# Tuning a minibinder against a Drosophila melanogaster protein

Target, a fruit fly protein or one domain of it: MNVEKLLNLVDLFLGAVILGSVRAEKDVFLTKMECRNYMPELVRNVSCNLNQTSHRTGSIDAEFILTQDVENLKGIFILTLKRGSHGTNFTTLNIDYCQILSSVEKHFIPKMVTTQLRQISNFPLQCPLKMNTRYYVKEFTINSKFIPSYMPETNFISDAHLNIKNRKAFRFLIEGRFSTRLQQKYNKS

Starting binder: MKKREVEIIKVDKEGFATVKLYVDGKEINEVNVLLPNADMTDEQIRELVTEGGIFDFIEIFSQ

Structure prediction before any mutation:
């Protein structure tokens, strides 16, 4: 490889790094959270709270107790983007929540989620979720690294539906806003 | 290496492009992307989707 070809490759690499570094990362501001329990005989003592005082972007506290072991937890995740008063479904994903808990080494996002959960919760790394155990998460925040770099500055609705044995069990709704993070947040006064 | 392809289905009046995502010839999902510019060409839309991290996000759930 001659020097001219090497310099061209270095220029392409630096260009890609610079373009990646100027892409604005997105903060995720949480504005609303709702939980709905469709199986109160299975899921008890549900508490879901959005805390906007301890974290600038908001944080989630949640807890519940199960009356039976839950070996399979599947459902759908619906993400809606809103432009003004109009919302459009960004995507709908079929999700196996138990598989995500156990996918520690397959993908960056699941590994980052499970690592965070181990620090702020008692969720297991795999199903089943055990009966008569109080499961909790405290001060969970949505990391900007979860957000595709494409994602526009919009309001969003994140609607997770969880099923047990194909029956509706739980719904976890989050509303918020994607906001561009400033490249340089310190200014001279 | 994986071959990622984007098929543009439609662009609506609200500025959303409906696209299908393919990996190695298999459709993995469909996404409605909000376009930053109403005048984007098909190639610009494909690049937006491919470079915007959407494939990485969707592929996590498409196992």
């Amino acid at each position: 490889m001659n020097v001219e070809k090497l310099l061209n490759l270095v220029d392409l690499f630096l260009g890609a790094v610079i373009l990646g570094s100027v892409r604005a990362e997105k903060d995720v501001f949480l504005t609303k959270m709702e939980c709905r329990n469709y199986m109160p005989e299975l899921v008890r003592n549900v508490s879901c709270n959005l805390n906007q005082t301890s974290h600038r972007t908001g944080s989630i506290d949640a807890e519940f107790i199960l009356t039976q072991d839950v070996e399979n937890l599947k459902g759908i995740f619906i993400l809606t983007l809103k432009r003004g008063s109009h919302g459009t479904n960004f995507t709908t994903l079929n999700i196996d929540y138990c598989q995500i808990l156990s996918s520690v080494e397959k993908h960056f996002i699941p590994k980052m989620v499970t690592t965070q959960l181990r620090q702020i919760s008692n969720f297991p790394l795999q199903c089943p979720l055990k009966m008569n155990t109080r499961y909790y998460v405290k001060e969970f925040t949505i990391n900007s690294k979860f957000i595709p770099s494409y994602m526009p500055e919009t309001n969003f609705i994140s609607d997770a539906h969880l099923n047990i044995k194909n029956r509706k069990a739980f719904r976890f709704l989050i509303e918020g806003r994607f906001s561009t993070r400033l490249q340089q947040k310190y200014n001279k006064s | 290496m994986k071959k990622r392809e984007v098929e543009i289905i439609k662009v609506d009046k609200e500025g959303f492009a409906t696209v299908k995502l393919y990996v190695d010839g298999k459709e993995i999902n469909e996404v409605n992307v909000l376009l930053p510019n109403a005048d984007m060409t098909d190639e610009q839309i494909r690049e937006l989707v491919t470079e915007g991290g959407i494939f990485d996000f969707i592929e996590i759930f498409s196992q």

All structures and effects on binding described here are computed predictions, not measurements.

## L34E/S62V

The L34E/S62V variant is thought to leave the binder better able to bind the target. Binder L34, in the third strand, lies against target R83 and P152. Glutamate instead forms a salt bridge with R83, a plausible source of the gain, and keeps the backbone hydrogen bond to target Y150. Binder V62 only grazes target L93, while binder E14 loses hold of target R83 and H86. This variant becomes the incumbent, the best design so far.

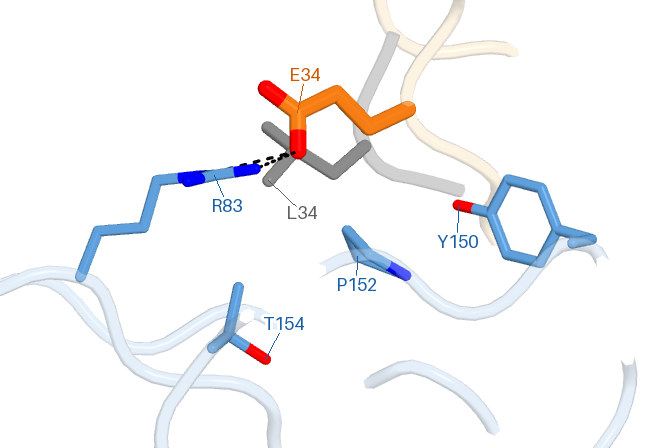
L34E with target R83, Y150 and P152, showing the old side chain in gray, the new in orange and target residues in blue. Here and below, any dashes link polar atoms that lie close in one sampled model; the text counts only contacts that most of the models share.

## V33M/G52Q/I54T/I60N

Predicted affinity for V33M/G52Q/I54T/I60N goes down sharply. Binder G52, in the first helix, hydrogen bonds through its backbone to target S149 and Y150. Glutamine adds side-chain bonds to R23 and S149 but loses the backbone bond to Y150. In the second helix, binder I54 touches target F90 and Y150, whereas threonine reaches only Y150. Binder M33 and N60 change little. Polar bonds may be poor compensation for lost hydrophobic contact, and the incumbent stays.

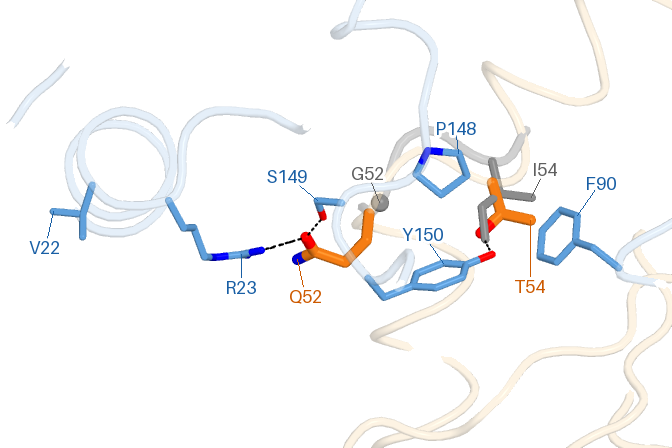
G52Q and I54T with target R23, F90, S149 and Y150.

## E34R/Q44Y/I54M/Q63Y

Assessed next, E34R/Q44Y/I54M/Q63Y is predicted to underperform the incumbent by a wide margin. No reliable complex emerges, so only the old contacts can guide us. Arginine replaces the salt-bridging binder E34 and would probably repel target R83. The variant also alters binder I54, which rests on target F90 and Y150, and binder Q63, whose backbone bonds to target Q99. It is discarded.

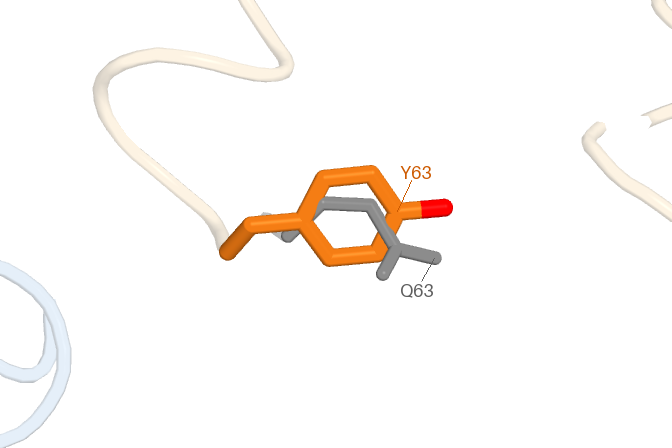
Q63Y, with no target residue near enough to be drawn.

## F16W/E34L/L48F

Bearing F16W/E34L/L48F, the binder is expected to bind less strongly. In the second strand, tryptophan extends binder position 16 from target T88 to L81 as well. Binder F48 meets target Y150, as leucine does. However, L34 gives up the salt bridge to target R83, and binder F57 loses target L79. These losses may outweigh the added contact, and the incumbent is retained.

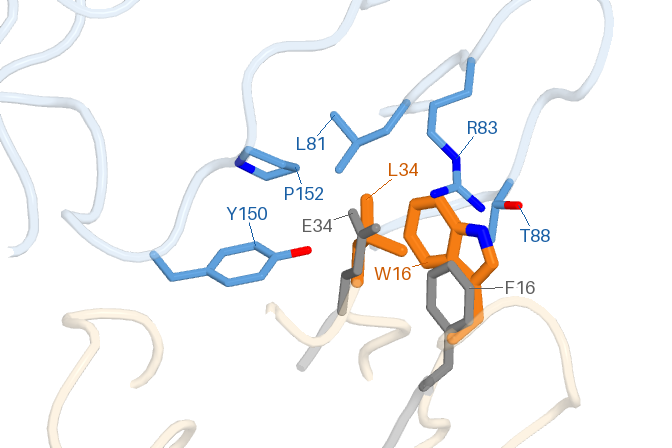
E34L and F16W with target L81, R83, T88 and P152.

## N29S/E34K/L48K

Built from the incumbent, N29S/E34K/L48K is predicted to be much the weaker binder, with no dependable placement on the target. Binder N29 hydrogen bonds to target T91 and touches L93, which the shorter serine may not reach. The lysines would put positive charge beside target R83 and replace a hydrophobic partner of target Y150. None is kept.

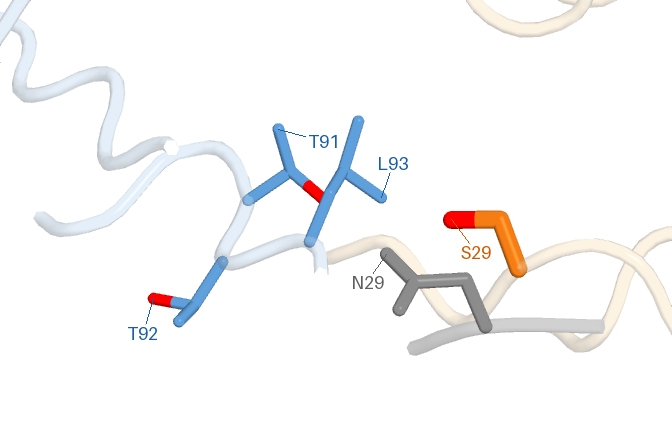
N29S with target T91, T92 and L93.

## N32S/V33I/L48Y/E51M

N32S/V33I/L48Y/E51M is thought to leave the binder far less able to bind, and its position is uncertain. Binder N32 pairs its backbone with target F90 while its side chain bonds to the backbone of N89, a link serine may be too short to make. Binder V33 and L48 both contact target Y150, and E51 only skims target R23 and S149. The cause cannot be singled out, and the incumbent stands.

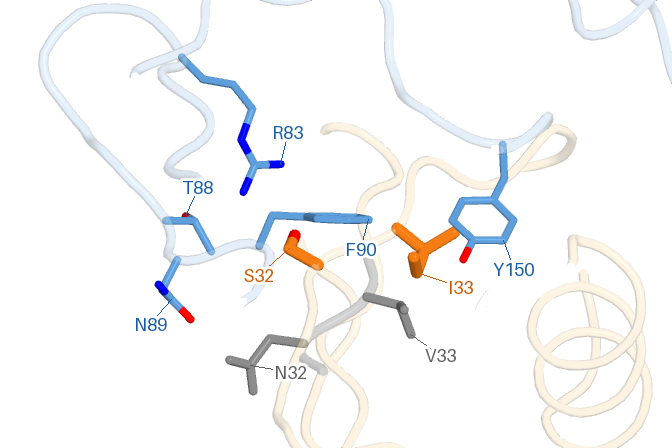
N32S and V33I with target N89, F90 and Y150.

## N29K/L48H/E51F/G52R

Predicted affinity for N29K/L48H/E51F/G52R falls steeply, without a credible bound arrangement. Binder G52 approaches target S149 and Y150 backbone to backbone, so arginine may crowd the site, and it brings positive charge near target R23. The binder's N29 bond to target T91 and L48 contact with Y150 are also at risk. The variant is dropped.

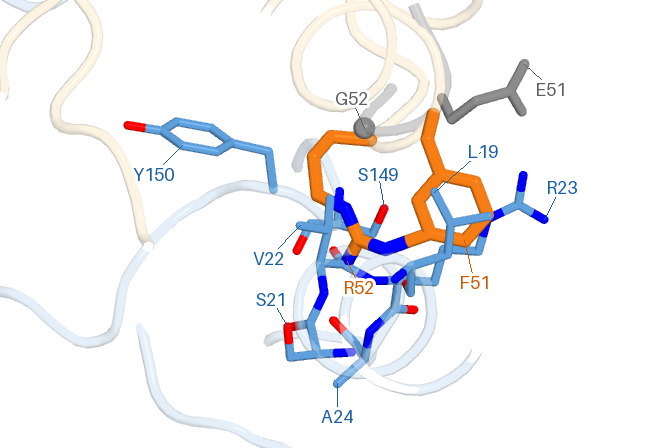
G52R and E51F, laid onto the earlier design's pose, with target R23, S149 and Y150.

## K20R/E51F/G52K/I54L

On assessment, K20R/E51F/G52K/I54L is predicted to trail the incumbent badly, and it finds no settled position. Binder K20 has no lasting target contact and E51 very little. Suspicion therefore falls on another long cation replacing G52, and on reshaping I54 against target F90 and Y150. The incumbent is unchanged.

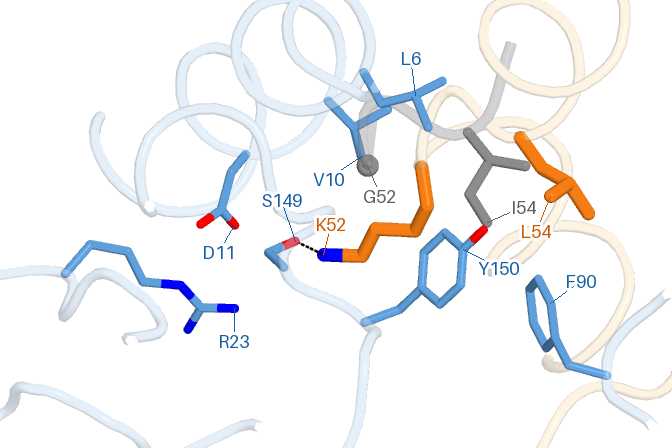
G52K and I54L with target R23, F90, S149 and Y150.

## F16W/L48F/I54F

With F16W/L48F/I54F, the binder is expected to bind more strongly. Binder W16 again reaches target L81, and F48 rests on target Y150. Binder F54 keeps target F90 and Y150 and adds P148, although binder V33 and E34 lose their links to Y150.

The earlier F16W/L48F combination, which carries E34L and retains I54, does worse. This suggests that a ring at position 54 suits these aromatic and proline surfaces, though keeping E34 may also contribute. All three mutations enter the new incumbent.

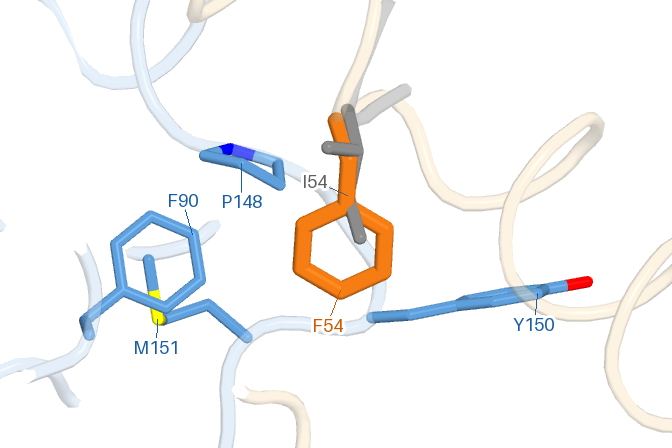
I54F with target F90, P148 and Y150.

## A38P/F54L

Derived from that incumbent, A38P/F54L is predicted to be the weaker binder by far. Leucine at binder position 54 loses target P148. Binder W16 also loses target L81, and G52 its backbone bond to Y150. Binder loop position 38 makes no stable target contact as either residue. The result supports a role for the ring, though proline could disturb the fold. F54 and A38 stay.

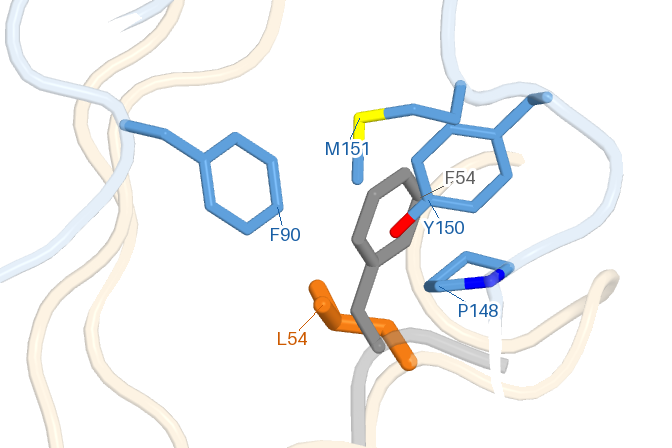
F54L with target F90, P148 and Y150.

## N32Y/I58V

N32Y/I58V is thought to leave the binder much less able to bind, with no trustworthy complex. Tyrosine probably cannot reproduce the short bond from binder N32 to the backbone of target N89. Valine trims binder I58, a helix residue lying against target T91 and L93. Either could matter, and neither is carried forward.

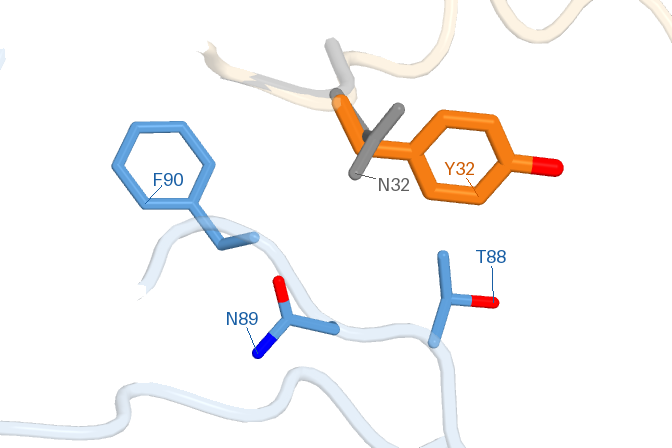
N32Y, laid onto the earlier design's pose, with target T88, N89 and F90.

## E59R/F61L

Predicted affinity for E59R/F61L drops substantially. Binder F61 lies on target L93 and I95; leucine keeps L93 but trades I95 for F77. Binder I58 loses target T91 and L93, and R59 loses the faint contact of E59 with target P110. The smaller residue at 61 may unsettle the second helix, though the charge reversal is not ruled out. The incumbent holds.

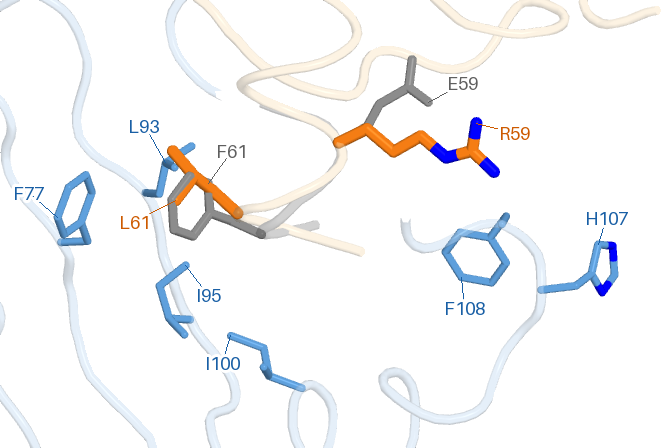
F61L and E59R with target F77, L93 and I95.

## R4A/E30I

When assessed, R4A/E30I is predicted to fall far short of the incumbent, with no clear binding position. Binder R4 has no persistent target contact, and E30 bonds to target T91 through its backbone, which isoleucine could also do. The contacts do not explain this result. Both mutations are discarded.

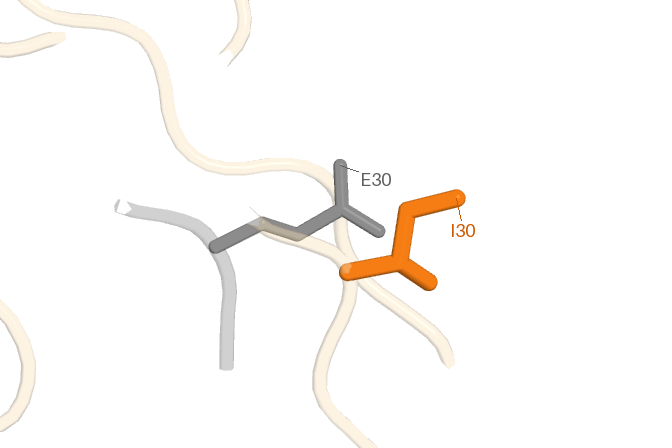
E30I, with no target residue close enough to be drawn.

## N32D/F57I/V62I

Carrying N32D/F57I/V62I, the binder is expected to bind much less strongly, and it cannot be placed reliably. Unlike binder N32, aspartate has no side-chain hydrogen to donate to the backbone of target N89. Isoleucine removes the ring with which binder F57 spans target L79, F90 and P148. Both are plausible causes, whereas V62 is marginal to the interface. The incumbent remains.

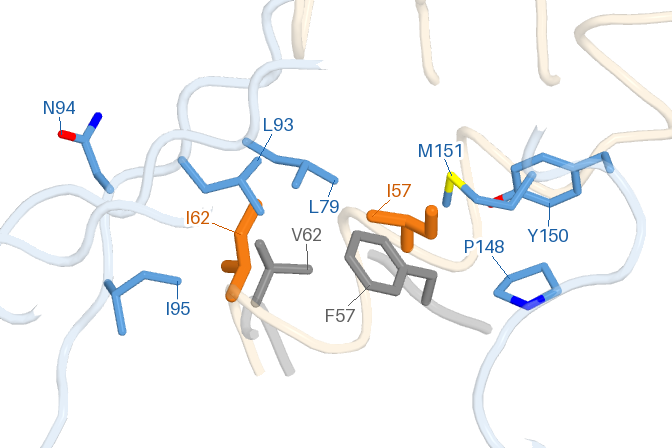
F57I and V62I with target L79, L93 and P148.

## N29Q/E34L/T50I/E59M

Made from the incumbent, N29Q/E34L/T50I/E59M is predicted to be the stronger binder. Binder Q29 preserves asparagine's hydrogen bonds to target T91 and the T92 backbone, and its contact with L93. Binder L34 exchanges the salt bridge for packing against target R83, which shows that the bridge is dispensable in this setting. Binder I50 makes no regular target contact, and M59 only brushes target P110. The contacts offer no clear reason for the gain. All four mutations are kept.

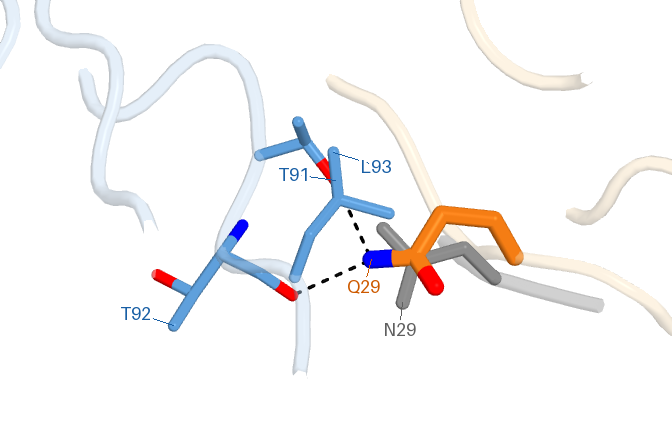
N29Q with target T91, T92 and L93.

## The final design

This last incumbent is the best overall, predicted to bind far better than the start through a confidently modelled interface. It carries F16W/N29Q/L48F/T50I/I54F/E59M/S62V, with position 34 back at leucine.

Final binder: MKKREVEIIKVDKEGWATVKLYVDGKEIQEVNVLLPNADMTDEQIREFVIEGGFFDFIMIFVQ

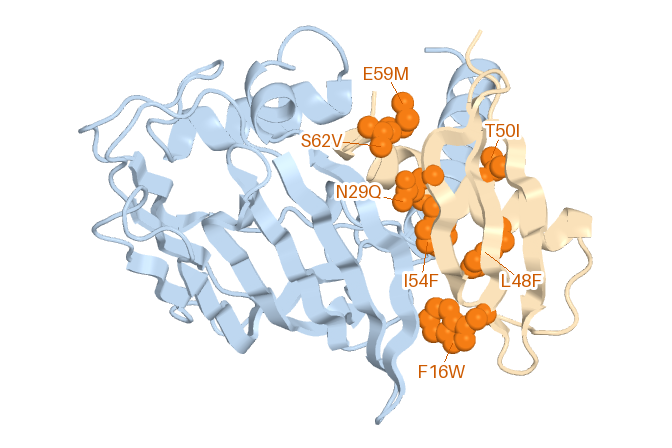
The whole final complex, with the target pale blue, the binder pale orange and side chains that differ from the start as orange spheres.

## What this target wants

Because every variant combines mutations, preferences at single positions are inferences. The predictions favor a binder strand running along target N89 to T92, with an amide side chain at position 29 and asparagine at 32. Every variant replacing N32 fares far worse. Beside target R83, binder position 34 accepts glutamate or leucine, while lysine and arginine appear only in poor variants.

The predictions also favor large hydrophobic side chains on the binder's helices: F54 and F57 around target F90 and P148, and I58 and F61 on target L93. Binder F48 against target Y150 and W16 against L81 fit the best design, though neither is shown to help alone. Binder G52 is best left as glycine, with its backbone bonded to target S149 and Y150.

The changes to avoid, on these predictions, are positive charge at binder positions 34, 48 and 52, long side chains at 52, and loss of the rings at 54, 57 and 61.